# Lining a greasy groove: a minibinder against a GNAT acetyltransferase

Let's begin with the surface to be covered. It is a groove lined with aromatic and branched aliphatic side chains, with an exposed strand edge running beside it and charged residues around the rim. A binder here has to fill the grease, pair with the strand and respect the charges.

The target is a GNAT-family acetyltransferase from an unclassified Paenibacillus; enzymes of this family move an acetyl group from acetyl-CoA onto a substrate. The binder is an 87-residue helical minibinder. Nothing here was measured at the bench: the structures, contacts and binding outcomes are all computational predictions.

Target sequence: MIRLEQAVERDIEGIAHVHIESWKTTYRGLIADEFLDPITQERRVKLWLDIFASLQDDDRIVVGKDGDCVVAFAHGGKCREAELGYEGELYSIYILKEYQGMGLGQQLLNHIINHLRSKGNTSMMAWVLEGNPSIDFYLRMGGKPFSSKEIQIGNEVKREIAIGWSLVE

Starting binder sequence: MKTLKELIEEFYRTRKIPPSYQAAYELFRLAMSGREAELREILRERFGERAEEILRAVEQAYDFAYSSNSPGDFEVAISALAKLVEE

Folding the sequences together gives this model.
Amino acid sequence: MIRLEQAVERDIEGIAHVHIESWKTTYRGLIADEFLDPITQERRVKLWLDIFASLQDDDRIVVGKDGDCVVAFAHGGKCREAELGYEGELYSIYILKEYQGMGLGQQLLNHIINHLRSKGNTSMMAWVLEGNPSIDFYLRMGGKPFSSKEIQIGNEVKREIAIGWSLVE
Amino acid sequence: MKTLKELIEEFYRTRKIPPSYQAAYELFRLAMSGREAELREILRERFGERAEEILRAVEQAYDFAYSSNSPGDFEVAISALAKLVEE
Repeated sequence: MIRLEQAVERDIEGIAHVHIESWKTTYRGLIADEFLDPITQERRVKLWLDIFASLQDDDRIVVGKDGDCVVAFAHGGKCREAELGYEGELYSIYILKEYQGMGLGQQLLNHIINHLRSKGNTSMMAWVLEGNPSIDFYLRMGGKPFSSKEIQIGNEVKREIAIGWSLVE
Repeated sequence: MKTLKELIEEFYRTRKIPPSYQAAYELFRLAMSGREAELREILRERFGERAEEILRAVEQAYDFAYSSNSPGDFEVAISALAKLVEE
């Protein structure tokens, strides 16, 4: 049975693992291997230590656990791009491949939405790379495309789609 | 002198890729590939006493690029690094 919890620092090793594995399974074939192959556990743990040290009130990290094992996480907070007109942002949501399709994504997303709403946010957005199947999940969860942009990743140009949610009921 | 964090925030406001993006990407790629000795040599030759400062900025850009679901973070990180090395 998968249990959701607000993440604590002892979860960082597990979060880093899910982050690495999910990036590779999600983005293989969508972005160049040179951006995926160098990712290490040590470096990812350092990233998450820095994130935990800098958390603000709007920020929330939630983990999904199978026993003591972190198998999923979501991370949200204040929108990084104020010009887009959205108050909150889902920065990441990842589930290990073998745990997908079990309703865990909806639970993680709802946890982030509930947190942002409780902090007075009336909107949330997420960026999603064109070709990432997560777009379908966001649409099923009531997200609506509202913008897109070209992004430069090294020598390649890709397209990202902005998905928005109203948090007002 | 602006920090990488400040330059990231500026990029979010402007969304304009700097002219030196490609030069910054070359430094970023050396860090990604683990060619640290080569990176340090290039930085020393080009930036002199600032080489260690720039190296730390390259490492911070690398960490930021992987900070979310969005590969757009690579664009942000490399563009901020480009502004920093333009001086």

In the starting model, binder helices 4 and 5 supply Y66, P71 and F74 to the groove around target W23, Y27, F35, L129 and I153. The loop between them carries N69, which pairs with target Y91 on the strand edge. Binder helix 2 brings Y21, Q22, Y25 and M32 to target E34, F35 and the stretch from Q152 to N155. Around the rim, binder R15, D63 and D73 face target charges. Each mutant below is compared with the running best, which at first is this design.

## Mutant 1: F28Y, M32N, P71Y

Two mutations sit in helix 2, F28Y and M32N, and P71Y opens helix 5. This mutant is far inferior by the score, so the running best stays. F28 has no steady target contact, while Y28 rests on target F35. M32 lies on target E34 and F35; N32 instead bonds to the backbone of E34 and touches P38. P71 covers target Y27, I31 and L129, and Y71 adds W23, I153 and a backbone hydrogen bond to E160. The contact list grows, so it doesn't explain the drop, and three mutations share the blame.

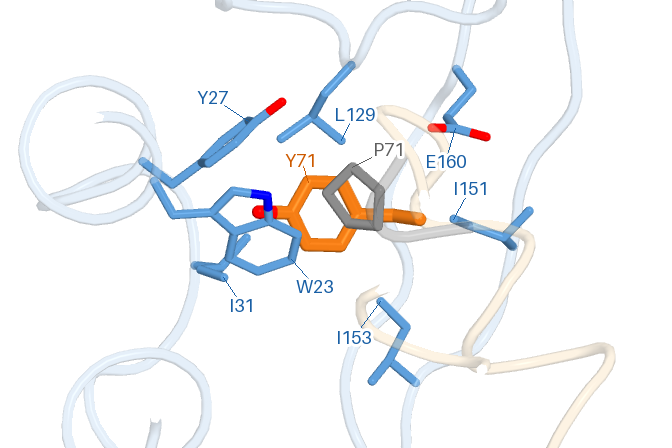
Close-up of P71Y, with the old side chain in gray, the new one in orange and target residues including W23, Y27, I31, L129 and E160 in blue. Throughout, dashed lines are the polar contacts of just the one model drawn; the text counts only contacts that most of the models share.

## Mutant 2: T14S

This is a single mutation in helix 1, and it is superior by the score. S14 joins the running best. Neither T14 nor S14 has a steady contact with the target. The only recorded change is elsewhere, where binder Y21 now also rests on target G154. That is too little to explain the gain, and we leave the cause open.

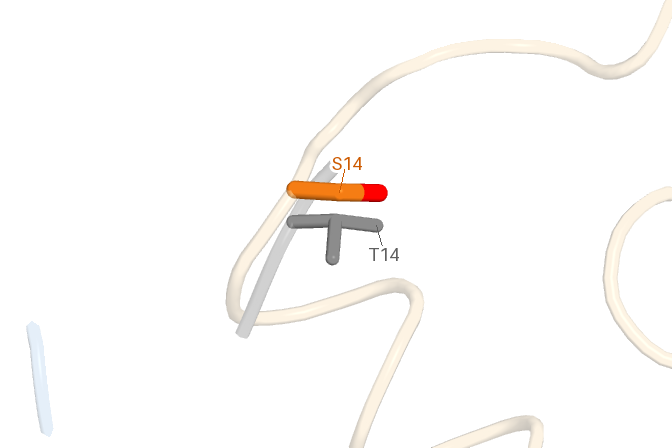
Close-up of T14S, where no target residue is close enough to be drawn.

## Mutant 3: E59V

Helix 4 carries this one, and by the score it is level with the running best, which stays. The backbone at E59 hydrogen-bonds to target R43. With V59 that bond is gone and only a faint touch on R43 is left. Since the score hardly moves, this bond probably contributes little to the prediction.

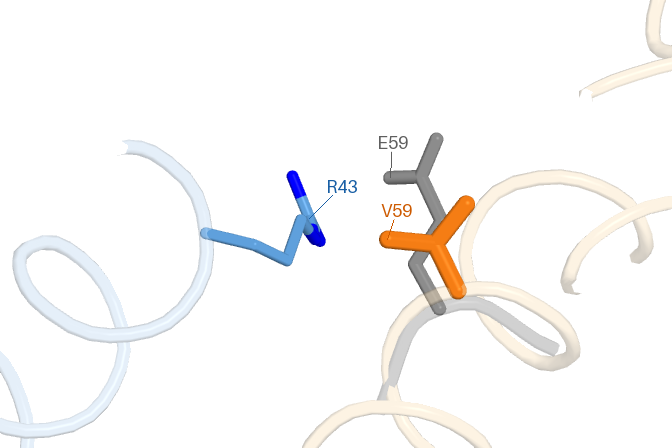
Close-up of E59V beside target R43.

## Mutant 4: N69Q, P71L

Now the loop and the start of helix 5 change together. The pair is superior by the score, and both mutations are carried forward. Q69 keeps the backbone pairing with target Y91 and the side-chain bonds to Y138 and the backbone of I93. It gains a bond to the backbone of W127 and loses those to Y27 and Y94. L71 keeps P71's neighbors, target Y27, I31 and L129, and adds W23, I153 and a backbone bond to E160. A nonpolar leucine plausibly suits such greasy company. Y71 reached the same residues in mutant 1, though, so contacts alone don't separate the two, and here the credit is shared with Q69.

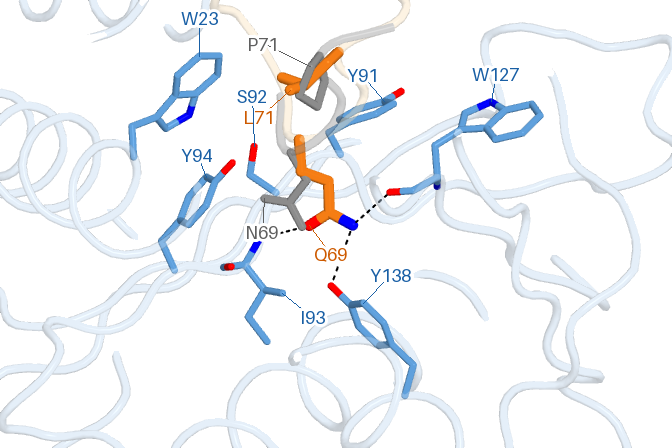
Close-up of N69Q and P71L, with target residues including W23, Y91, I93, W127 and Y138.

## Mutant 5: F11Y, Y12R, S67T

Two neighbors in helix 1 change, along with S67 in helix 4. By the score the result is about equal, and the running best stays. Residue 11 has no steady target contact in either form. Y12 lies against target R80 and E81, whereas R12 bonds to the backbone of R80. S67 and T67 both touch the target only faintly. These positions look peripheral, which may be why the score is so calm.

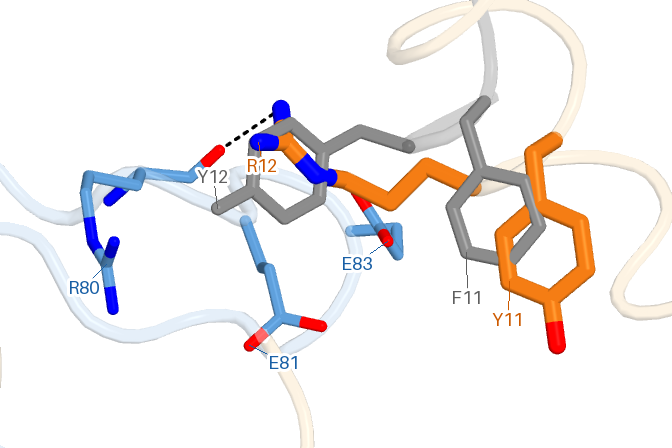
Close-up of Y12R and F11Y near target R80, E81 and E83.

## Mutant 6: Y12R, D73A, L84I

Y12R returns, this time with two mutations in helix 5. Again the score is about equal, and nothing is carried forward. R12 still covers target R80 and E81 and bonds to the backbone of R80, but its positive charge now sits near R80's own. D73 has a salt bridge with R80 that A73 cannot make. Residue 84 has no steady contact before or after. Losing the salt bridge seems to cost little, unless another of the mutations offsets it.

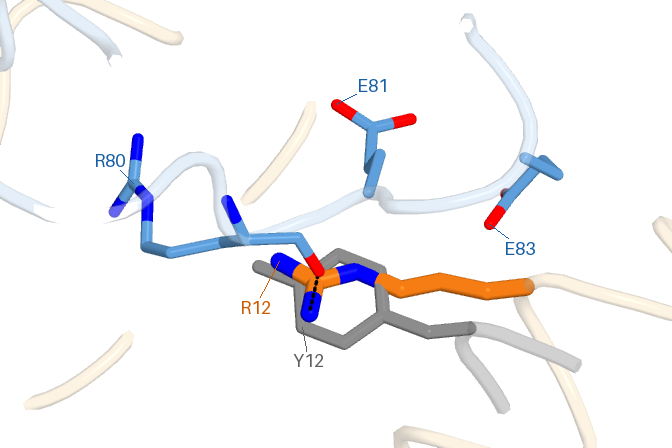
Close-up of Y12R near target R80, E81 and E83.

## Mutant 7: Q22N, E75D

Both mutations shorten a side chain by one carbon, Q22N in helix 2 and E75D in helix 5. The mutant is inferior by the score, and the running best stays. Q22 hydrogen-bonds to target N155, and N22 holds no steady contact, perhaps because it is too short. D75 still rests on target I151 and Q152 and its side chain still bonds to the backbone of Q152, but the backbone-to-backbone bond there disappears. Binder Y21 also loses its bond to the backbone of G154. The two mutations can't be separated.

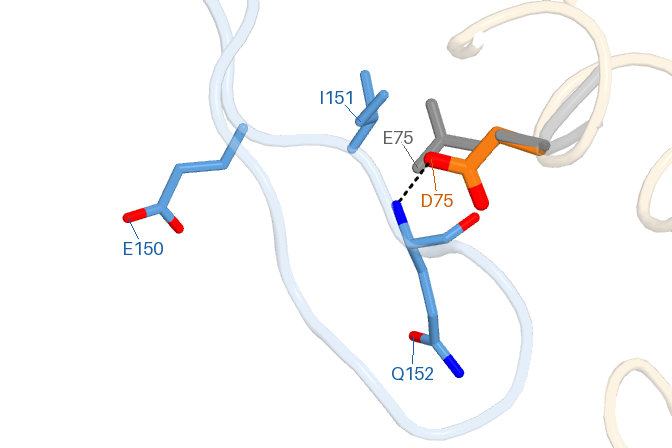
Close-up of E75D beside target E150, I151 and Q152.

## Mutant 8: R15L, Q69L

Two loop positions both become leucine, and the mutant is far inferior by the score. The running best stays. R15 forms a salt bridge with target E81, with the like charge of K149 nearby. Q69 holds the strand edge through Y91, S92, I93, W127 and Y138. For the mutant the model settles on no reliable placement, so there are no new contacts to read. Leucine's side chain can't hydrogen-bond as glutamine's does, which is a likely part of the loss.

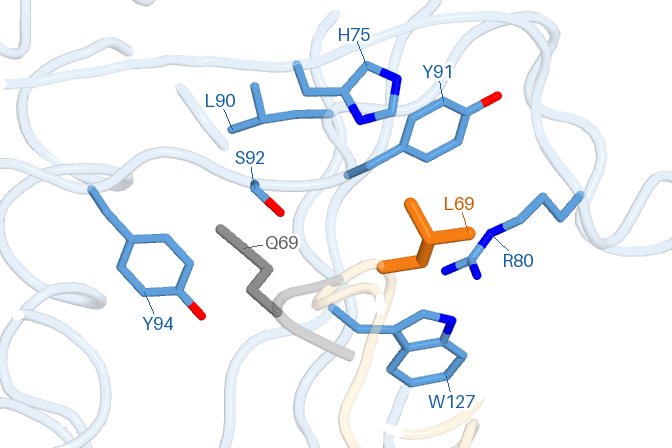
Close-up of Q69L, laid onto the earlier design's pose, near target Y91, S92, Y94 and W127.

## Mutant 9: M32N, Y66D

M32N in helix 2 comes back, now with Y66D in helix 4. By the score this is far inferior, and the running best is unchanged. N32 again trades the contact with target F35 for P38 and a bond to the backbone of E34. Y66 sits among target W23, F35, I39 and R44, and bonds to the backbone of F35. D66 keeps only R44, now through a salt bridge. A small charged side chain is a poor substitute for an aromatic ring in greasy surroundings, though M32N may share the blame.

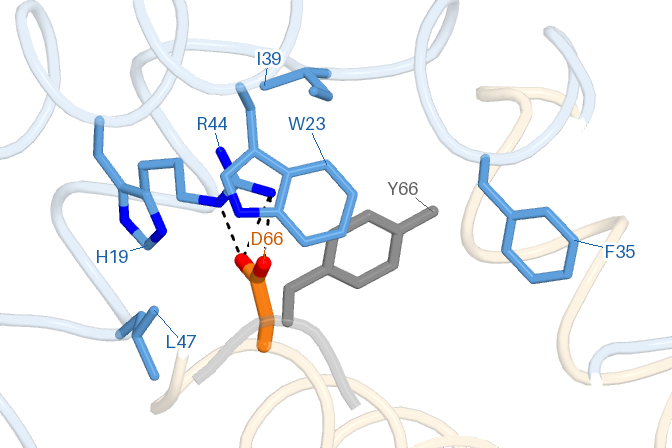
Close-up of Y66D, with target residues including W23, F35, I39 and R44.

## Mutant 10: Y12E, M32Y

Helix 1 and helix 2 each take one mutation. The mutant turns out far inferior by the score, and the running best stays. Y12 lies on target R80 and E81, and M32 on target E34 and F35. No dependable pose comes out for the mutant, so the new contacts are unknown. Tyrosine is bulkier than methionine and may not fit at 32, but E12 could equally be at fault.

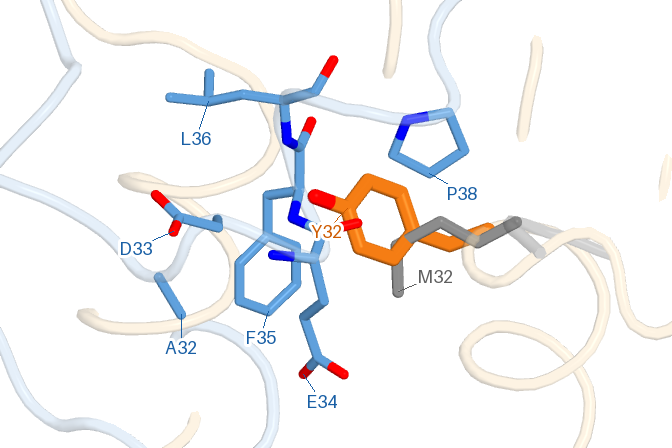
Close-up of M32Y, laid onto the earlier design's pose, near target E34, F35 and P38.

## Mutant 11: R29K

One mutation in helix 2 swaps a positive residue for another, and the score stays about the same. The running best holds. R29 forms a salt bridge with target E34, while K29 only grazes it. The positive charge near E34 survives, which may be enough for the prediction.

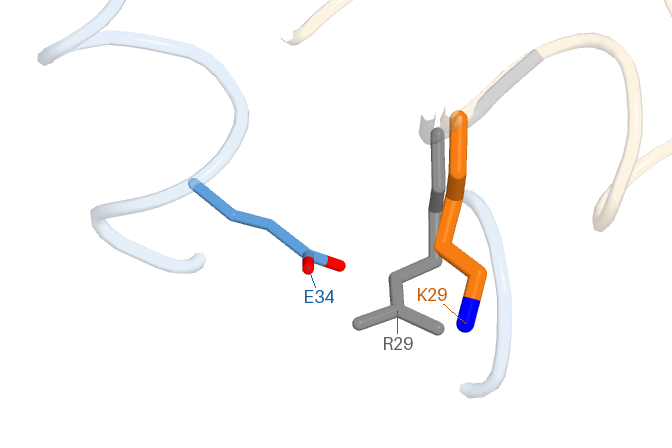
Close-up of R29K beside target E34.

## Mutant 12: A65Y, G72Y

Two of the smallest residues, A65 in helix 4 and G72 in helix 5, both become tyrosine. The outcome is far inferior by the score, and the running best stays. A65 makes only light contact with target W23, and the backbone of G72 hydrogen-bonds to target E160. The mutant gives no trustworthy pose. Two large rings in place of almost no side chain may simply crowd the interface, but which one does the harm stays open.

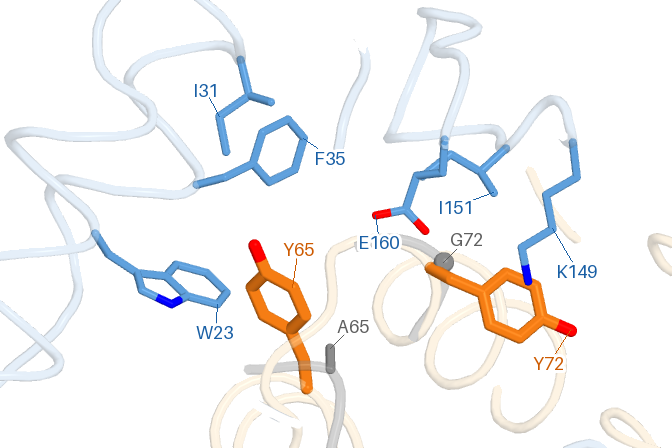
Close-up of G72Y and A65Y, with target residues including W23, F35, I151 and E160.

## Mutant 13: D63W, A65D, S68N

Helix 4 takes D63W and A65D, and the loop after it takes S68N. This too is far inferior by the score, leaving the running best in place. D63 has salt bridges with target R43 and K46, despite the like charge of D50 nearby. A65 lightly touches W23, and S68 bonds to R80 and rests on Y91. The mutant's pose is not reliable. Tryptophan has no charge to offer R43 and K46, which may be one part of a three-way loss.

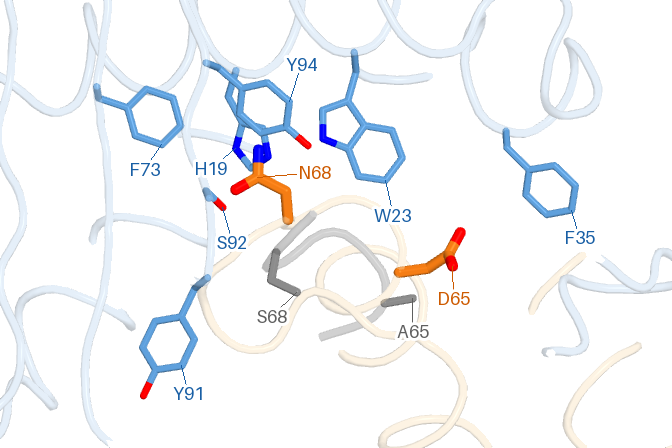
Close-up of S68N and A65D, laid onto the earlier design's pose, near target W23, F35, Y91 and S92.

## Mutant 14: E59Q

Position 59 in helix 4 is back, and the score is again about equal. The running best stays. The backbone bond to target R43 is present with either side chain. That fits E59V, where even losing the bond left the score level.

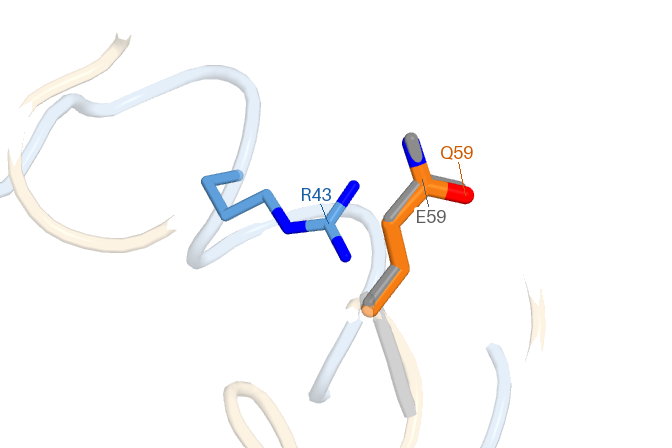
Close-up of E59Q beside target R43.

## Mutant 15: A31M, S70A, E87Q

The three mutations fall in helix 2, the loop before helix 5, and the C-terminal end. Together they are superior by the score, and all three are carried forward. A31 has no steady contact, and M31 only brushes target R43. S70 rests on target W127 and hydrogen-bonds to E160; A70 keeps W127 and gives up the bond. Residue 87 has no steady contact in either form. Alanine's nonpolar side chain may suit W127, but the credit belongs to the trio.

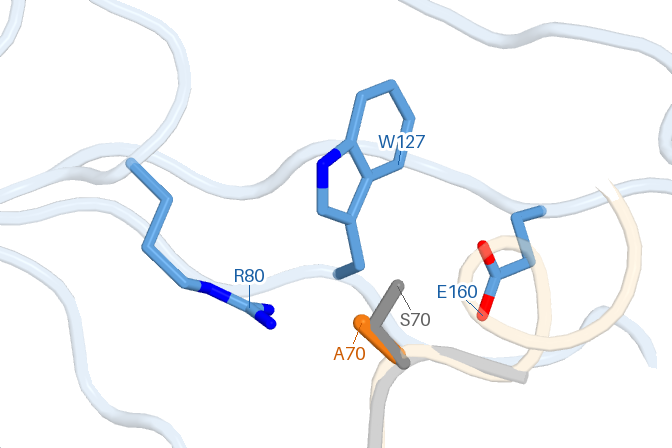
Close-up of S70A near target R80, W127 and E160.

## Mutant 16: R15P

R15 in the first loop becomes proline, and by the score the two designs are about equal. The running best stays. R15 has salt bridges with target E81 and E83 but also sits near the like charge of K149, and P15 has no steady contact at all. Attraction and repulsion may roughly cancel here. The result also shifts suspicion for mutant 8 toward Q69L, though proline is not leucine.

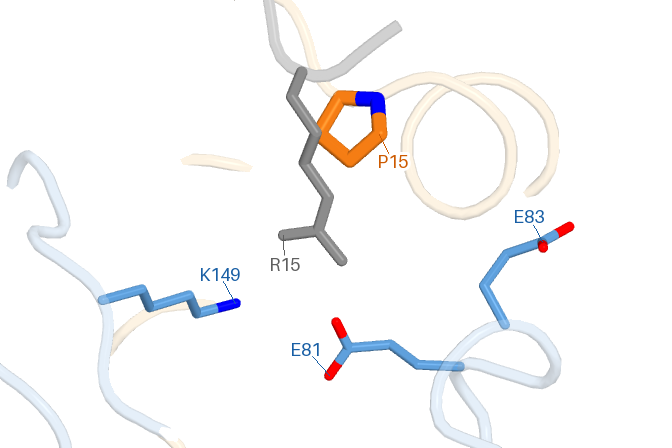
Close-up of R15P near target E81, E83 and K149.

## Mutant 17: Y25D, G72Y

Helix 2 takes Y25D, and G72Y reappears in helix 5. The mutant is inferior by the score, and the running best remains. Y25 hydrogen-bonds to target E34 and covers F35, G154 and N155; D25 holds none of them. Y72 reaches target E81, K149 and I151 while its backbone keeps the bond to E160. An acid near E34 faces a like charge, which may explain D25's lost contacts, but G72Y could contribute to the drop.

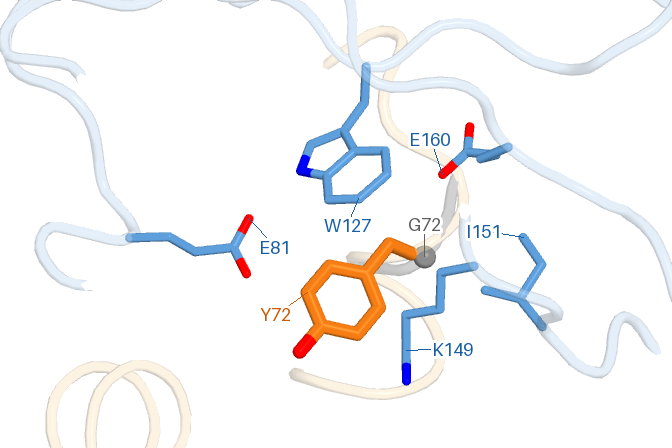
Close-up of G72Y, with target residues including E81, K149, I151 and E160.

## Mutant 18: A70L

The loop residue that rests on W127 grows, alone this time. It is far inferior by the score, and the running best stays. A70 touches target W127; L70 leaves it and lies on R80 instead. Binder S68 loses its bond to R80, and R15 its salt bridge with E83. Leucine is probably too large for this spot, and with a single mutation the loss belongs to it.

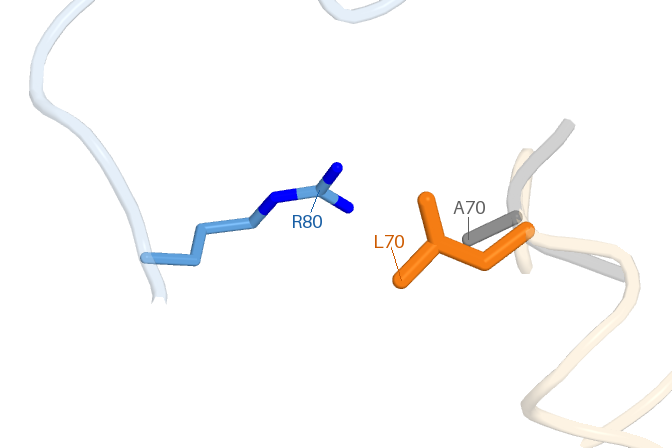
Close-up of A70L near target R80, with the old binder laid onto the new pose.

## The design that stands

The overall best is mutant 15, which carries T14S, A31M, N69Q, S70A, P71L and E87Q. It is far superior to the start by the score, and its predicted interface is modelled with confidence.

Final binder sequence: MKTLKELIEEFYRSRKIPPSYQAAYELFRLMMSGREAELREILRERFGERAEEILRAVEQAYDFAYSSQALGDFEVAISALAKLVEQ

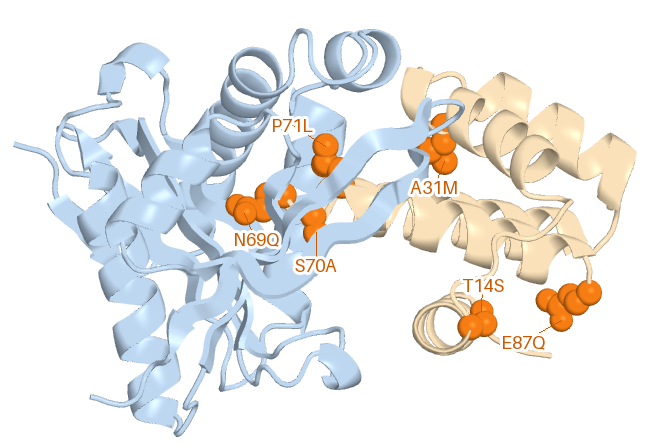
The whole final complex, with the target in pale blue, the binder in pale orange and the side chains that differ from the start as orange spheres.

## What this target wants from a binder

The predictions favor filling the groove with nonpolar and aromatic side chains. Leucine at 71 sits in the best design among W23, Y27, I31, L129 and I153, and F74 lies beside it, never mutated. Y66 looks like a ring worth keeping, since its one replacement, an acid, came with a large loss, though not alone.

On the strand edge, the predictions favor a polar side chain at 69 that can hydrogen-bond, with glutamine in the best design and leucine under suspicion. Next to it, position 70 wants to be small. That is the clearest lesson, because A70L fails by itself.

On helix 2, tyrosine at 25 and methionine at 32 are the safer choices. Every mutant that changes either one scores lower, always with company. Q22 and E75 are best left at full length, with the same doubt. Positions 65 and 72 seem to prefer small residues, and D63 an acid facing R43.

The rim is more forgiving. Single mutations at 15, 29 and 59 leave the score level, and arginine is tolerated at 12. The things to avoid are bulk in tight spots, charge in the groove, and giving up the strand's hydrogen bonds for grease.